Mutating a nanobody against a Luteibacter BrnT family toxin

The target is a BrnT family toxin from Luteibacter, possibly a single domain of it: MTGPRFEWDDEKARKNLSKHGITFTSAAEVFKDAWVLEEPDDRDYSEHRHIAIGVANRQTLFVVFTPRGESIRLISARKAARHEFTRYWNNRLLHA

The starting binder is a 124-residue nanobody (VHH): QVQLVESGGGLVQPGGSLRLSCAASGFTSSLYAMAWFRQAPGKEREGVSWLKVLFGVTTYVDSVKDRFTISRHNANNTVYLQMNMLKPEDTAIYYCAALREFRTTPPPENYDYWGQGTQVTVSS

Backbone model:
Amino acid sequence: MTGPRFEWDDEKARKNLSKHGITFTSAAEVFKDAWVLEEPDDRDYSEHRHIAIGVANRQTLFVVFTPRGESIRLISARKAARHEFTRYWNNRLLHA
Amino acid sequence: QVQLVESGGGLVQPGGSLRLSCAASGFTSSLYAMAWFRQAPGKEREGVSWLKVLFGVTTYVDSVKDRFTISRHNANNTVYLQMNMLKPEDTAIYYCAALREFRTTPPPENYDYWGQGTQVTVSS
């Protein structure tokens, strides 16, 4: 079994589930989506954070993460907003 | 210095097969993705197949699904494109490309490293 390790703060994962209804275990599945959008997070001046917009469990999610070598640290996950959903599907239609 | 070198192109009849190779050298760190793009005369470069090296995820443009297979052999850091059931519309220069950073993998403008290309011609 190859692939990156996922890590997170357990308390943040619990709060994320309470607030957004999304577990970090399910959010990690976004990275198996062949069509995931990935970019640095414009809202993070430190440039440590990235965003991923992809599909997991038939939902389009917006996931904030930090690369850590061969590991990925999950920071937050929520359902994609309308414009994020549109970005994802437009990119997929354009390149598929 | 970072280099990508394609090989395996040629002339083949419709319905035939070819296997393209892309040898990657000079990288000091792991690659995030490698991909094949192609460009036919008078057309824009288009994506063919993508491999997220770290995740082992493969993707194909719809027009080549079930005919083309992208694969990688870790021992020699080489990526392959097995092309079966070739059609005249597959005629193009095929380019290998590589991406080191976490970025969306389908758009060609996100790739930092490119090979010289190898010609594939499918004709009777």
């Amino acid at each position: 079994m190859t692939g990156p390790r996922f890590e997170w703060d357990d308390e943040k994962a619990r709060k994320n589930l309470s607030k957004h209804g999304i577990t970090f275990t399910s959010a990690a599945e976004v990275f198996k989506d062949a069509w995931v959008l990935e970019e640095p997070d414009d809202r993070d001046y430190s440039e440590h954070r990235h965003i991923a917009i992809g599909v997991a469990n038939r939902q389009t999610l917006f996931v904030v993460f930090t690369p850590r070598g061969e590991s990925i640290r999950l920071i937050s996950a929520r359902k994609a907003a309308r414009h994020e959903f549109t970005r994802y599907w437009n990119n997929r239609l354009l390149h598929a | 210095q970072v280099q990508l070198v394609e090989s395996g192109g040629g002339l083949v009849q419709p319905g035939g097969s070819l296997r393209l190779s892309c040898a990657a050298s000079g990288f000091t760190s792991s690659l995030y993705a490698m991909a094949w793009f192609r460009q036919a005369p008078g057309k824009e470069r288009e994506g063919v197949s993508w491999l997220k090296v770290l995740f082992g995820v493969t993707t194909y443009v719809d027009s080549v699904k079930d005919r083309f297979t992208i694969s990688r052999h870790n021992a020699n850091n080489t990526v392959y494109l097995q092309m079966n059931m070739l059609k005249p519309e597959d005629t193009a220069i095929y380019y290998c490309a590589a991406l080191r950073e976490f970025r969306t993998t389908p758009p060609p403008e996100n790739y930092d490293y490119w090979g010289q290309g190898t010609q594939v011609t499918v004709s009777s």

The site centres on the target's Phe31 to Glu38 stretch, along with Pro4, His95, Ala96 and a hydrophobic patch of Phe65, Pro67 and Ile72. All three CDRs reach it. Numbering is sequential along each chain and follows no antibody scheme. The structures are computed, so every effect on binding is a prediction rather than a measurement. Each mutant is built on and compared with the reference, meaning the best design so far.

With arginine in place of the binder's Phe102, in CDR3, predicted affinity is lower. The phenylalanine rests against the target's Phe65, Pro67 and Ile72, whereas the arginine lies against Glu38 and the nanobody shifts. In CDR2, Lys52 gains a salt bridge to Glu38 but loses its hydrogen bond to the Asp33 backbone, and Leu54 leaves the target's Pro4. Giving up the aromatic packing probably costs more than the new contacts return.

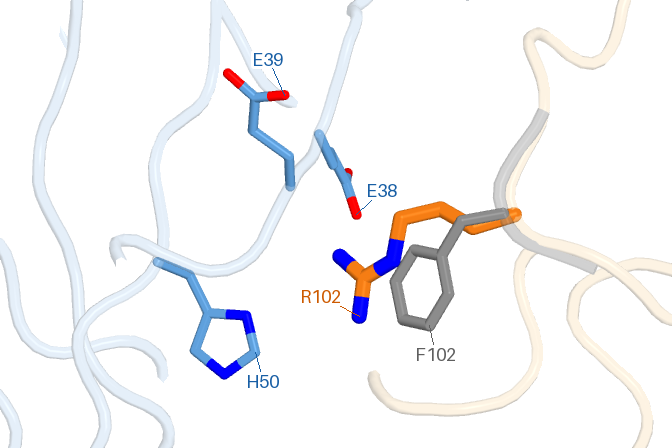
Arginine (new, orange) in place of Phe102 (old, gray), with the old binder laid onto the new pose and target residues Glu38, Glu39 and His50 in blue. Only one of the repeated predictions is pictured each time, with dashes for its possible hydrogen bonds; a bond that most other predictions lack is treated as absent in the text.

The next mutant combines glutamate in place of Phe55, in CDR2, with arginine in place of Phe102, and the modelled interface improves. Arg102 now forms a salt bridge with the target's Glu38 while still touching Phe65 and Ile72. Glu55 keeps the old ring's contact with Pro4 but gives up Phe31 and Ile72. Since the arginine alone is unfavorable, the glutamate makes the difference in this pairing, perhaps because removing a bulky ring lets Arg102 settle onto the patch. Both mutations go into the reference.

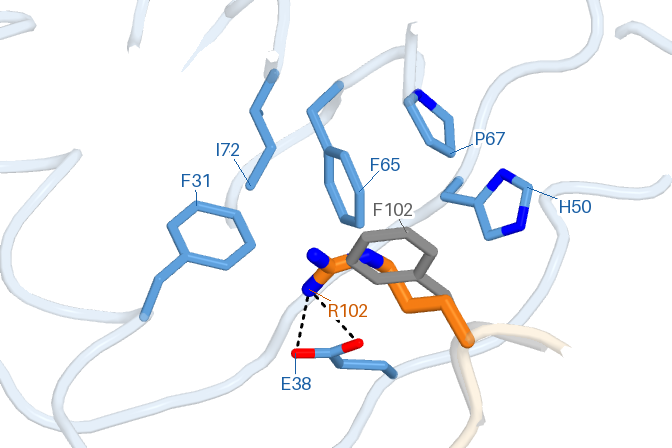
Arginine in place of Phe102, with the target's Phe31, Glu38, His50, Phe65, Pro67 and Ile72.

Tryptophan in place of Tyr32, in CDR1, together with arginine in place of Pro108, in CDR3, lowers predicted affinity. The tyrosine donates a hydrogen bond to the target's Glu38, which the tryptophan only grazes. Pro108 just brushes the target's His95, and Arg108 finds no lasting partner. The binder's Leu54 also comes away from Gly3 and Pro4. The lost hydrogen bond is a plausible cause, but the two mutations cannot be separated.

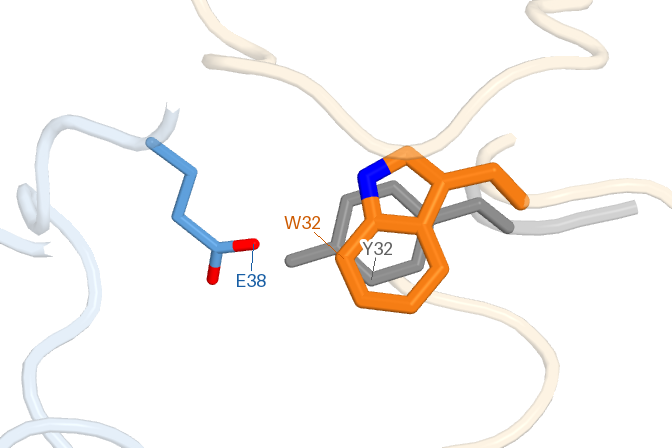
Tryptophan in place of Tyr32, shown with the target's Glu38.

The modelled interface deteriorates with alanine in place of Leu54. In the reference, this CDR2 leucine lies against the target's Gly3, Pro4 and Glu70 and makes a backbone hydrogen bond with Gly3. Alanine retains the bond but none of the packing, which suggests that a methyl group is too short to cover this surface.

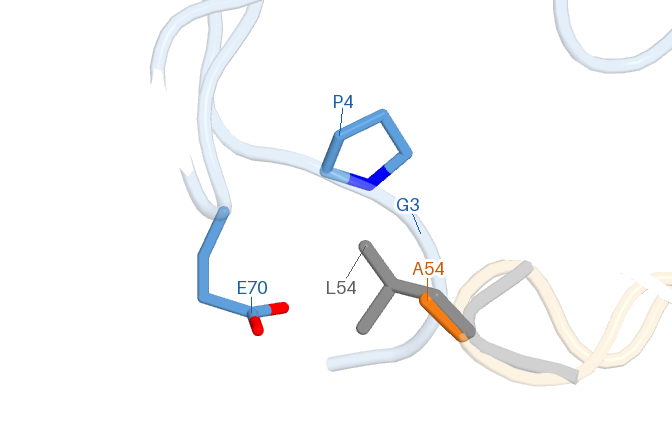
Alanine in place of Leu54, with the target's Gly3, Pro4 and Glu70.

Serine in place of the binder's Arg102 gives much lower predicted affinity. The mutant has no reliable pose, so there are no new contacts to read. Serine offers neither a charge for the target's Glu38 nor the length to reach Phe65 and Ile72, and losing both is the likely problem.

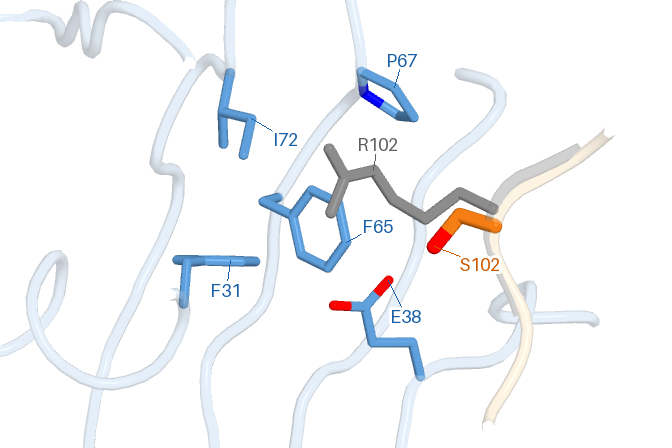
Serine in place of Arg102, overlaid on the reference pose with the target's Phe31, Glu38, Phe65, Pro67 and Ile72.

With aspartate in place of Arg102, the modelled interface deteriorates sharply. The placement of the nanobody is again uncertain. Aspartate is short and would bring a negative charge toward the target's Glu38, although the serine result shows that repulsion is not needed for a loss this large.

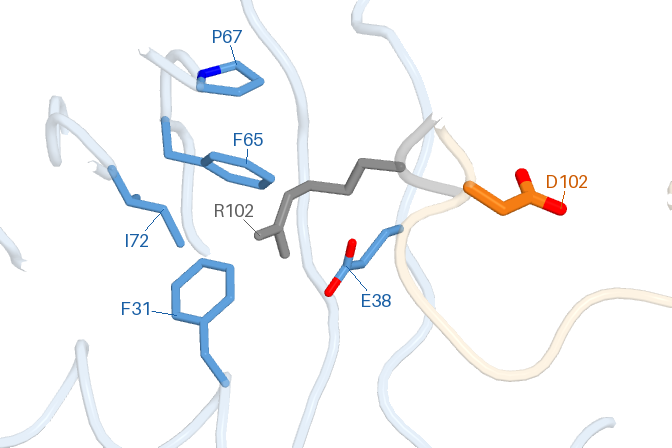
Aspartate in place of Arg102, overlaid on the reference pose with the target's Phe31, Glu38, Phe65, Pro67 and Ile72.

Putting tyrosine in place of Trp50, in CDR2, makes predicted affinity far lower. The binder's tryptophan sits against the target's Trp35, but the smaller tyrosine holds no consistent contact. The nanobody moves, picking up contacts with Ala34, Trp35 and Ile72 through other residues while Leu54 loses Gly3 and Pro4. The broad indole ring seems to help seat the whole binder.

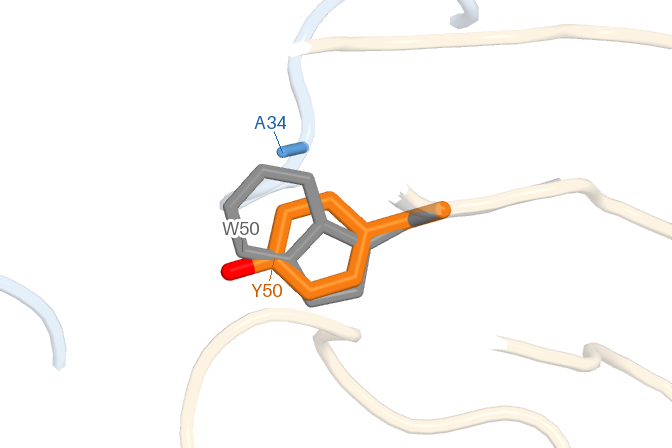
Tyrosine in place of Trp50, with the old binder laid onto the new pose and the target's Ala34 drawn.

With arginine in place of Lys52, predicted affinity is higher. The reference's lysine forms a salt bridge with the target's Glu38, while the arginine hydrogen-bonds to the backbone of Phe31 and Asp33. A guanidinium group can reach several carbonyl oxygens at once, and that may be worth more than a second salt bridge to a glutamate already paired with the binder's Arg102. Arg52 is carried forward.

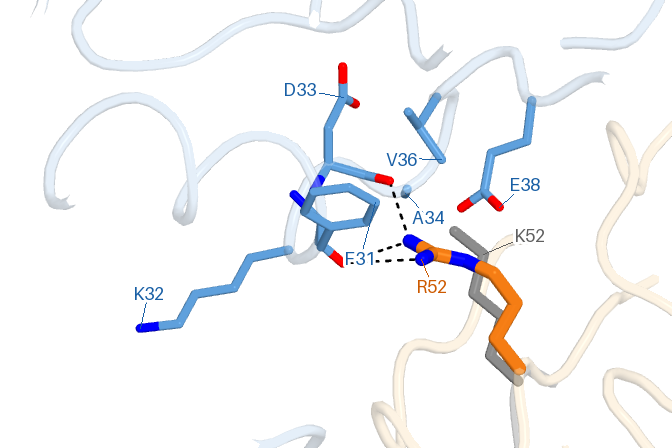
Arginine in place of Lys52, with the target's Phe31, Lys32, Asp33, Ala34, Val36 and Glu38.

Lysine in place of Arg52, combined with tyrosine in place of Arg103 in CDR3, makes the modelled interface deteriorate badly. Position 52 trades its two backbone partners for the Glu38 salt bridge again. Arg103 hardly touches the target's Glu38, and Tyr103 lies against Glu39 and Pro40. The drop is larger than the earlier gap between lysine and arginine, so the tyrosine probably adds a cost, perhaps by removing a positive charge near acidic residues.

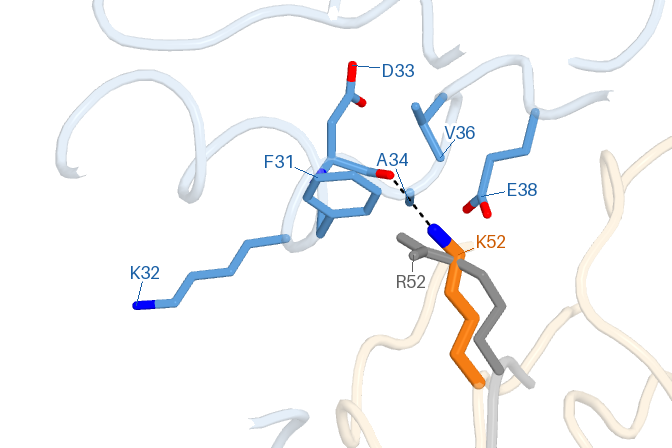
Lysine in place of Arg52, with the target's Phe31, Lys32, Asp33, Ala34, Val36 and Glu38.

Alanine in place of Arg102 plus isoleucine in place of Thr104, both in CDR3, leaves predicted affinity much lower. No dependable pose emerges. In the reference, Arg102 pairs with the target's Glu38 and touches Phe65 and Pro67, while Thr104 rests on Leu37 and hydrogen-bonds to the Glu38 backbone through both main chain and hydroxyl. Isoleucine lacks that hydroxyl, but shortening residue 102 could account for the whole loss, so little can be concluded about position 104.

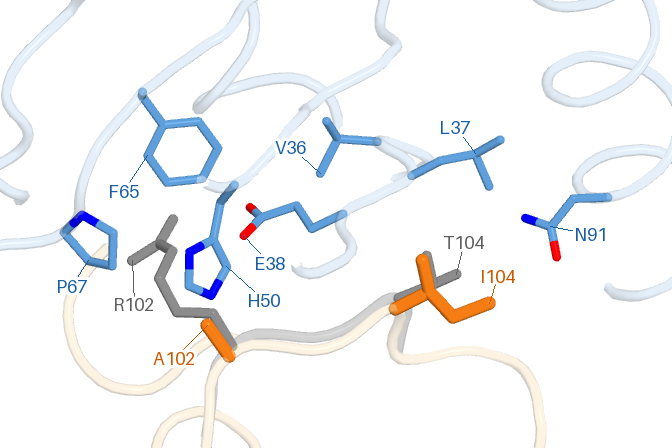
Isoleucine in place of Thr104 and alanine in place of Arg102, overlaid on the reference pose with target residues including Leu37, Glu38, Phe65 and Pro67.

When threonine stands in place of the binder's Tyr32, the modelled interface deteriorates greatly. This mutant cannot be placed with confidence either. Threonine has a hydroxyl, but on a side chain probably too short to reach the target's Glu38. Taken with the tryptophan mutant, this suggests that the position needs a hydrogen bond donor at tyrosine's reach and angle.

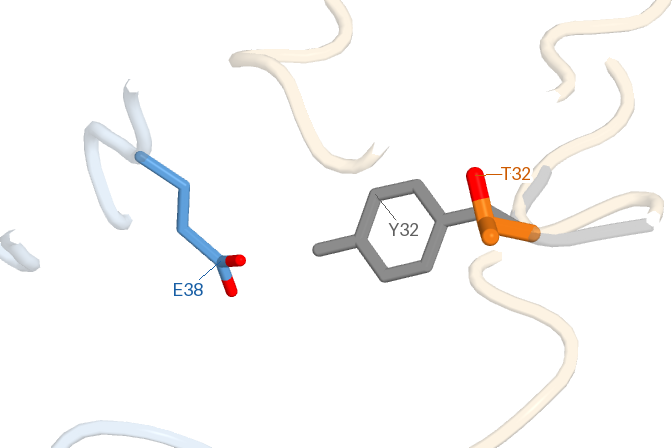
Threonine in place of Tyr32, overlaid on the reference pose with the target's Glu38.

Predicted affinity is lower for isoleucine in place of Leu54 together with serine in place of Thr104. Ile54 still meets the target's Pro4 and Glu70 but loses Gly3, including the backbone hydrogen bond. Ser104 keeps both hydrogen bonds to the Glu38 backbone but, lacking threonine's methyl, no longer touches Leu37. The framework's Val61 also loses the target's Ala96. Either conservative mutation could be responsible.

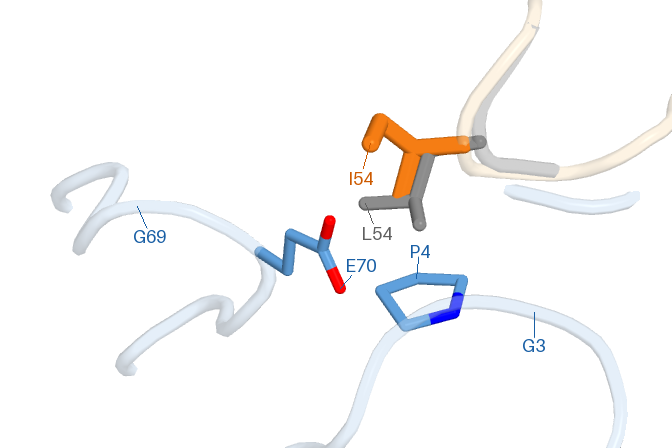
Isoleucine in place of Leu54, with the target's Gly3, Pro4, Gly69 and Glu70.

Alanine in place of Leu54, paired with glycine in place of Pro106 in CDR3, gives far lower predicted affinity. Ala54 only skims the target's Gly69 and Glu70. The proline nestles against the target's Trp35 and His95, whereas glycine makes just a backbone hydrogen bond with Ala34. The pose changes, and the binder's Arg52 leaves its backbone partners for Glu38. Ala54 alone costs less on the earlier reference, so losing the proline's packing and rigidity probably adds to the damage.

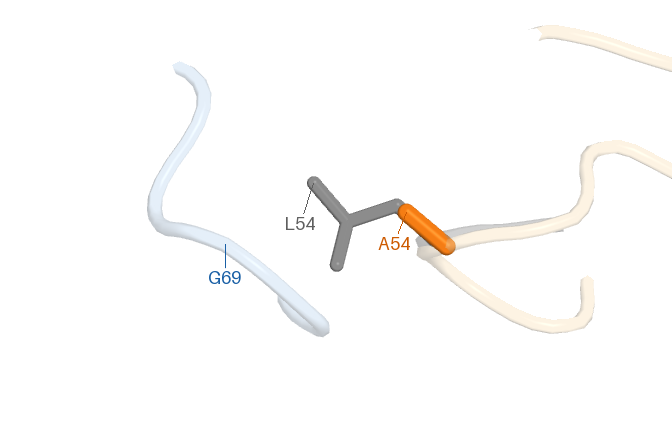
Alanine in place of Leu54, with the old binder laid onto the new pose and the target's Gly69 drawn.

With asparagine in place of Thr104, the modelled interface improves. Asparagine keeps the packing on the target's Leu37 and the main-chain hydrogen bond with Glu38. It exchanges threonine's side-chain bond to the Glu38 backbone for one to Asn91. The longer amide thus ties CDR3 to a target helix as well as the strand, which may explain the gain. Asn104 joins the reference.

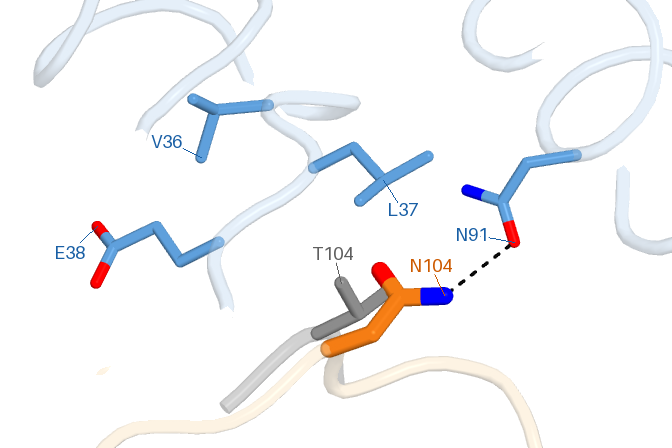
Asparagine in place of Thr104, with the target's Val36, Leu37, Glu38 and Asn91.

Glycine in place of Asn104 lowers predicted affinity. The main-chain hydrogen bond with the target's Glu38 survives, but the Leu37 and Asn91 contacts disappear. The side chain appears to contribute beyond the backbone pairing, and glycine may also loosen the loop.

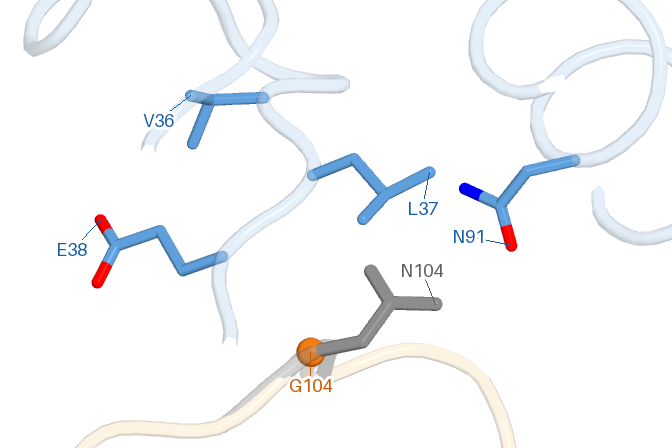
Glycine in place of Asn104, with the target's Val36, Leu37, Glu38 and Asn91.

For serine in place of Asn104, the modelled interface deteriorates. Serine makes the same two hydrogen bonds to the target's Glu38 backbone as threonine, but reaches neither Leu37 nor Asn91. Polarity without enough length seems insufficient here.

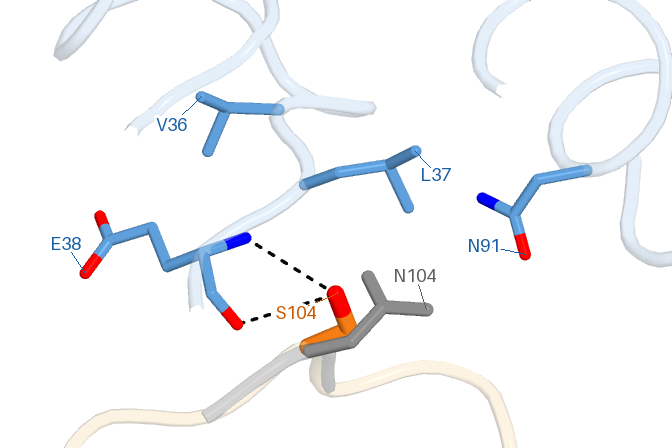
Serine in place of Asn104, with the target's Val36, Leu37, Glu38 and Asn91.

The best design overall carries arginine in place of Lys52, glutamate in place of Phe55, arginine in place of Phe102 and asparagine in place of Thr104. Its interface is modelled with confidence, and its predicted affinity is far higher than that of the starting nanobody.

Its sequence is: QVQLVESGGGLVQPGGSLRLSCAASGFTSSLYAMAWFRQAPGKEREGVSWLRVLEGVTTYVDSVKDRFTISRHNANNTVYLQMNMLKPEDTAIYYCAALRERRNTPPPENYDYWGQGTQVTVSS

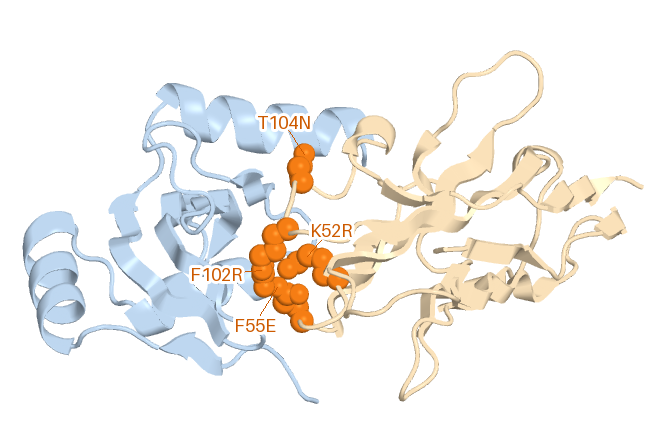
The whole final complex, with the target in pale blue, the binder in pale orange and the side chains that differ from the start as orange spheres.

For this target, the predictions favor a binder that engages Glu38 in three ways: a hydrogen bond from Tyr32, a salt bridge from Arg102 and backbone pairing from residue 104. Position 102 needs a large side chain that covers Phe65, Pro67 and Ile72. Arginine is favored there when accompanied by Glu55, even though that glutamate sits close to the like charge of Glu38. Arginine at 52 suits the target's Phe31 and Asp33 backbone, and asparagine at 104 spans Leu37 and Asn91.

The predictions also favor keeping the binder's Trp50 against Trp35, Leu54 against Gly3 and Pro4, and probably Pro106 against Trp35 and His95. They argue against short side chains at 32, 54, 102 and 104, a smaller ring at 50, and giving up established contacts just to gain another salt bridge to Glu38.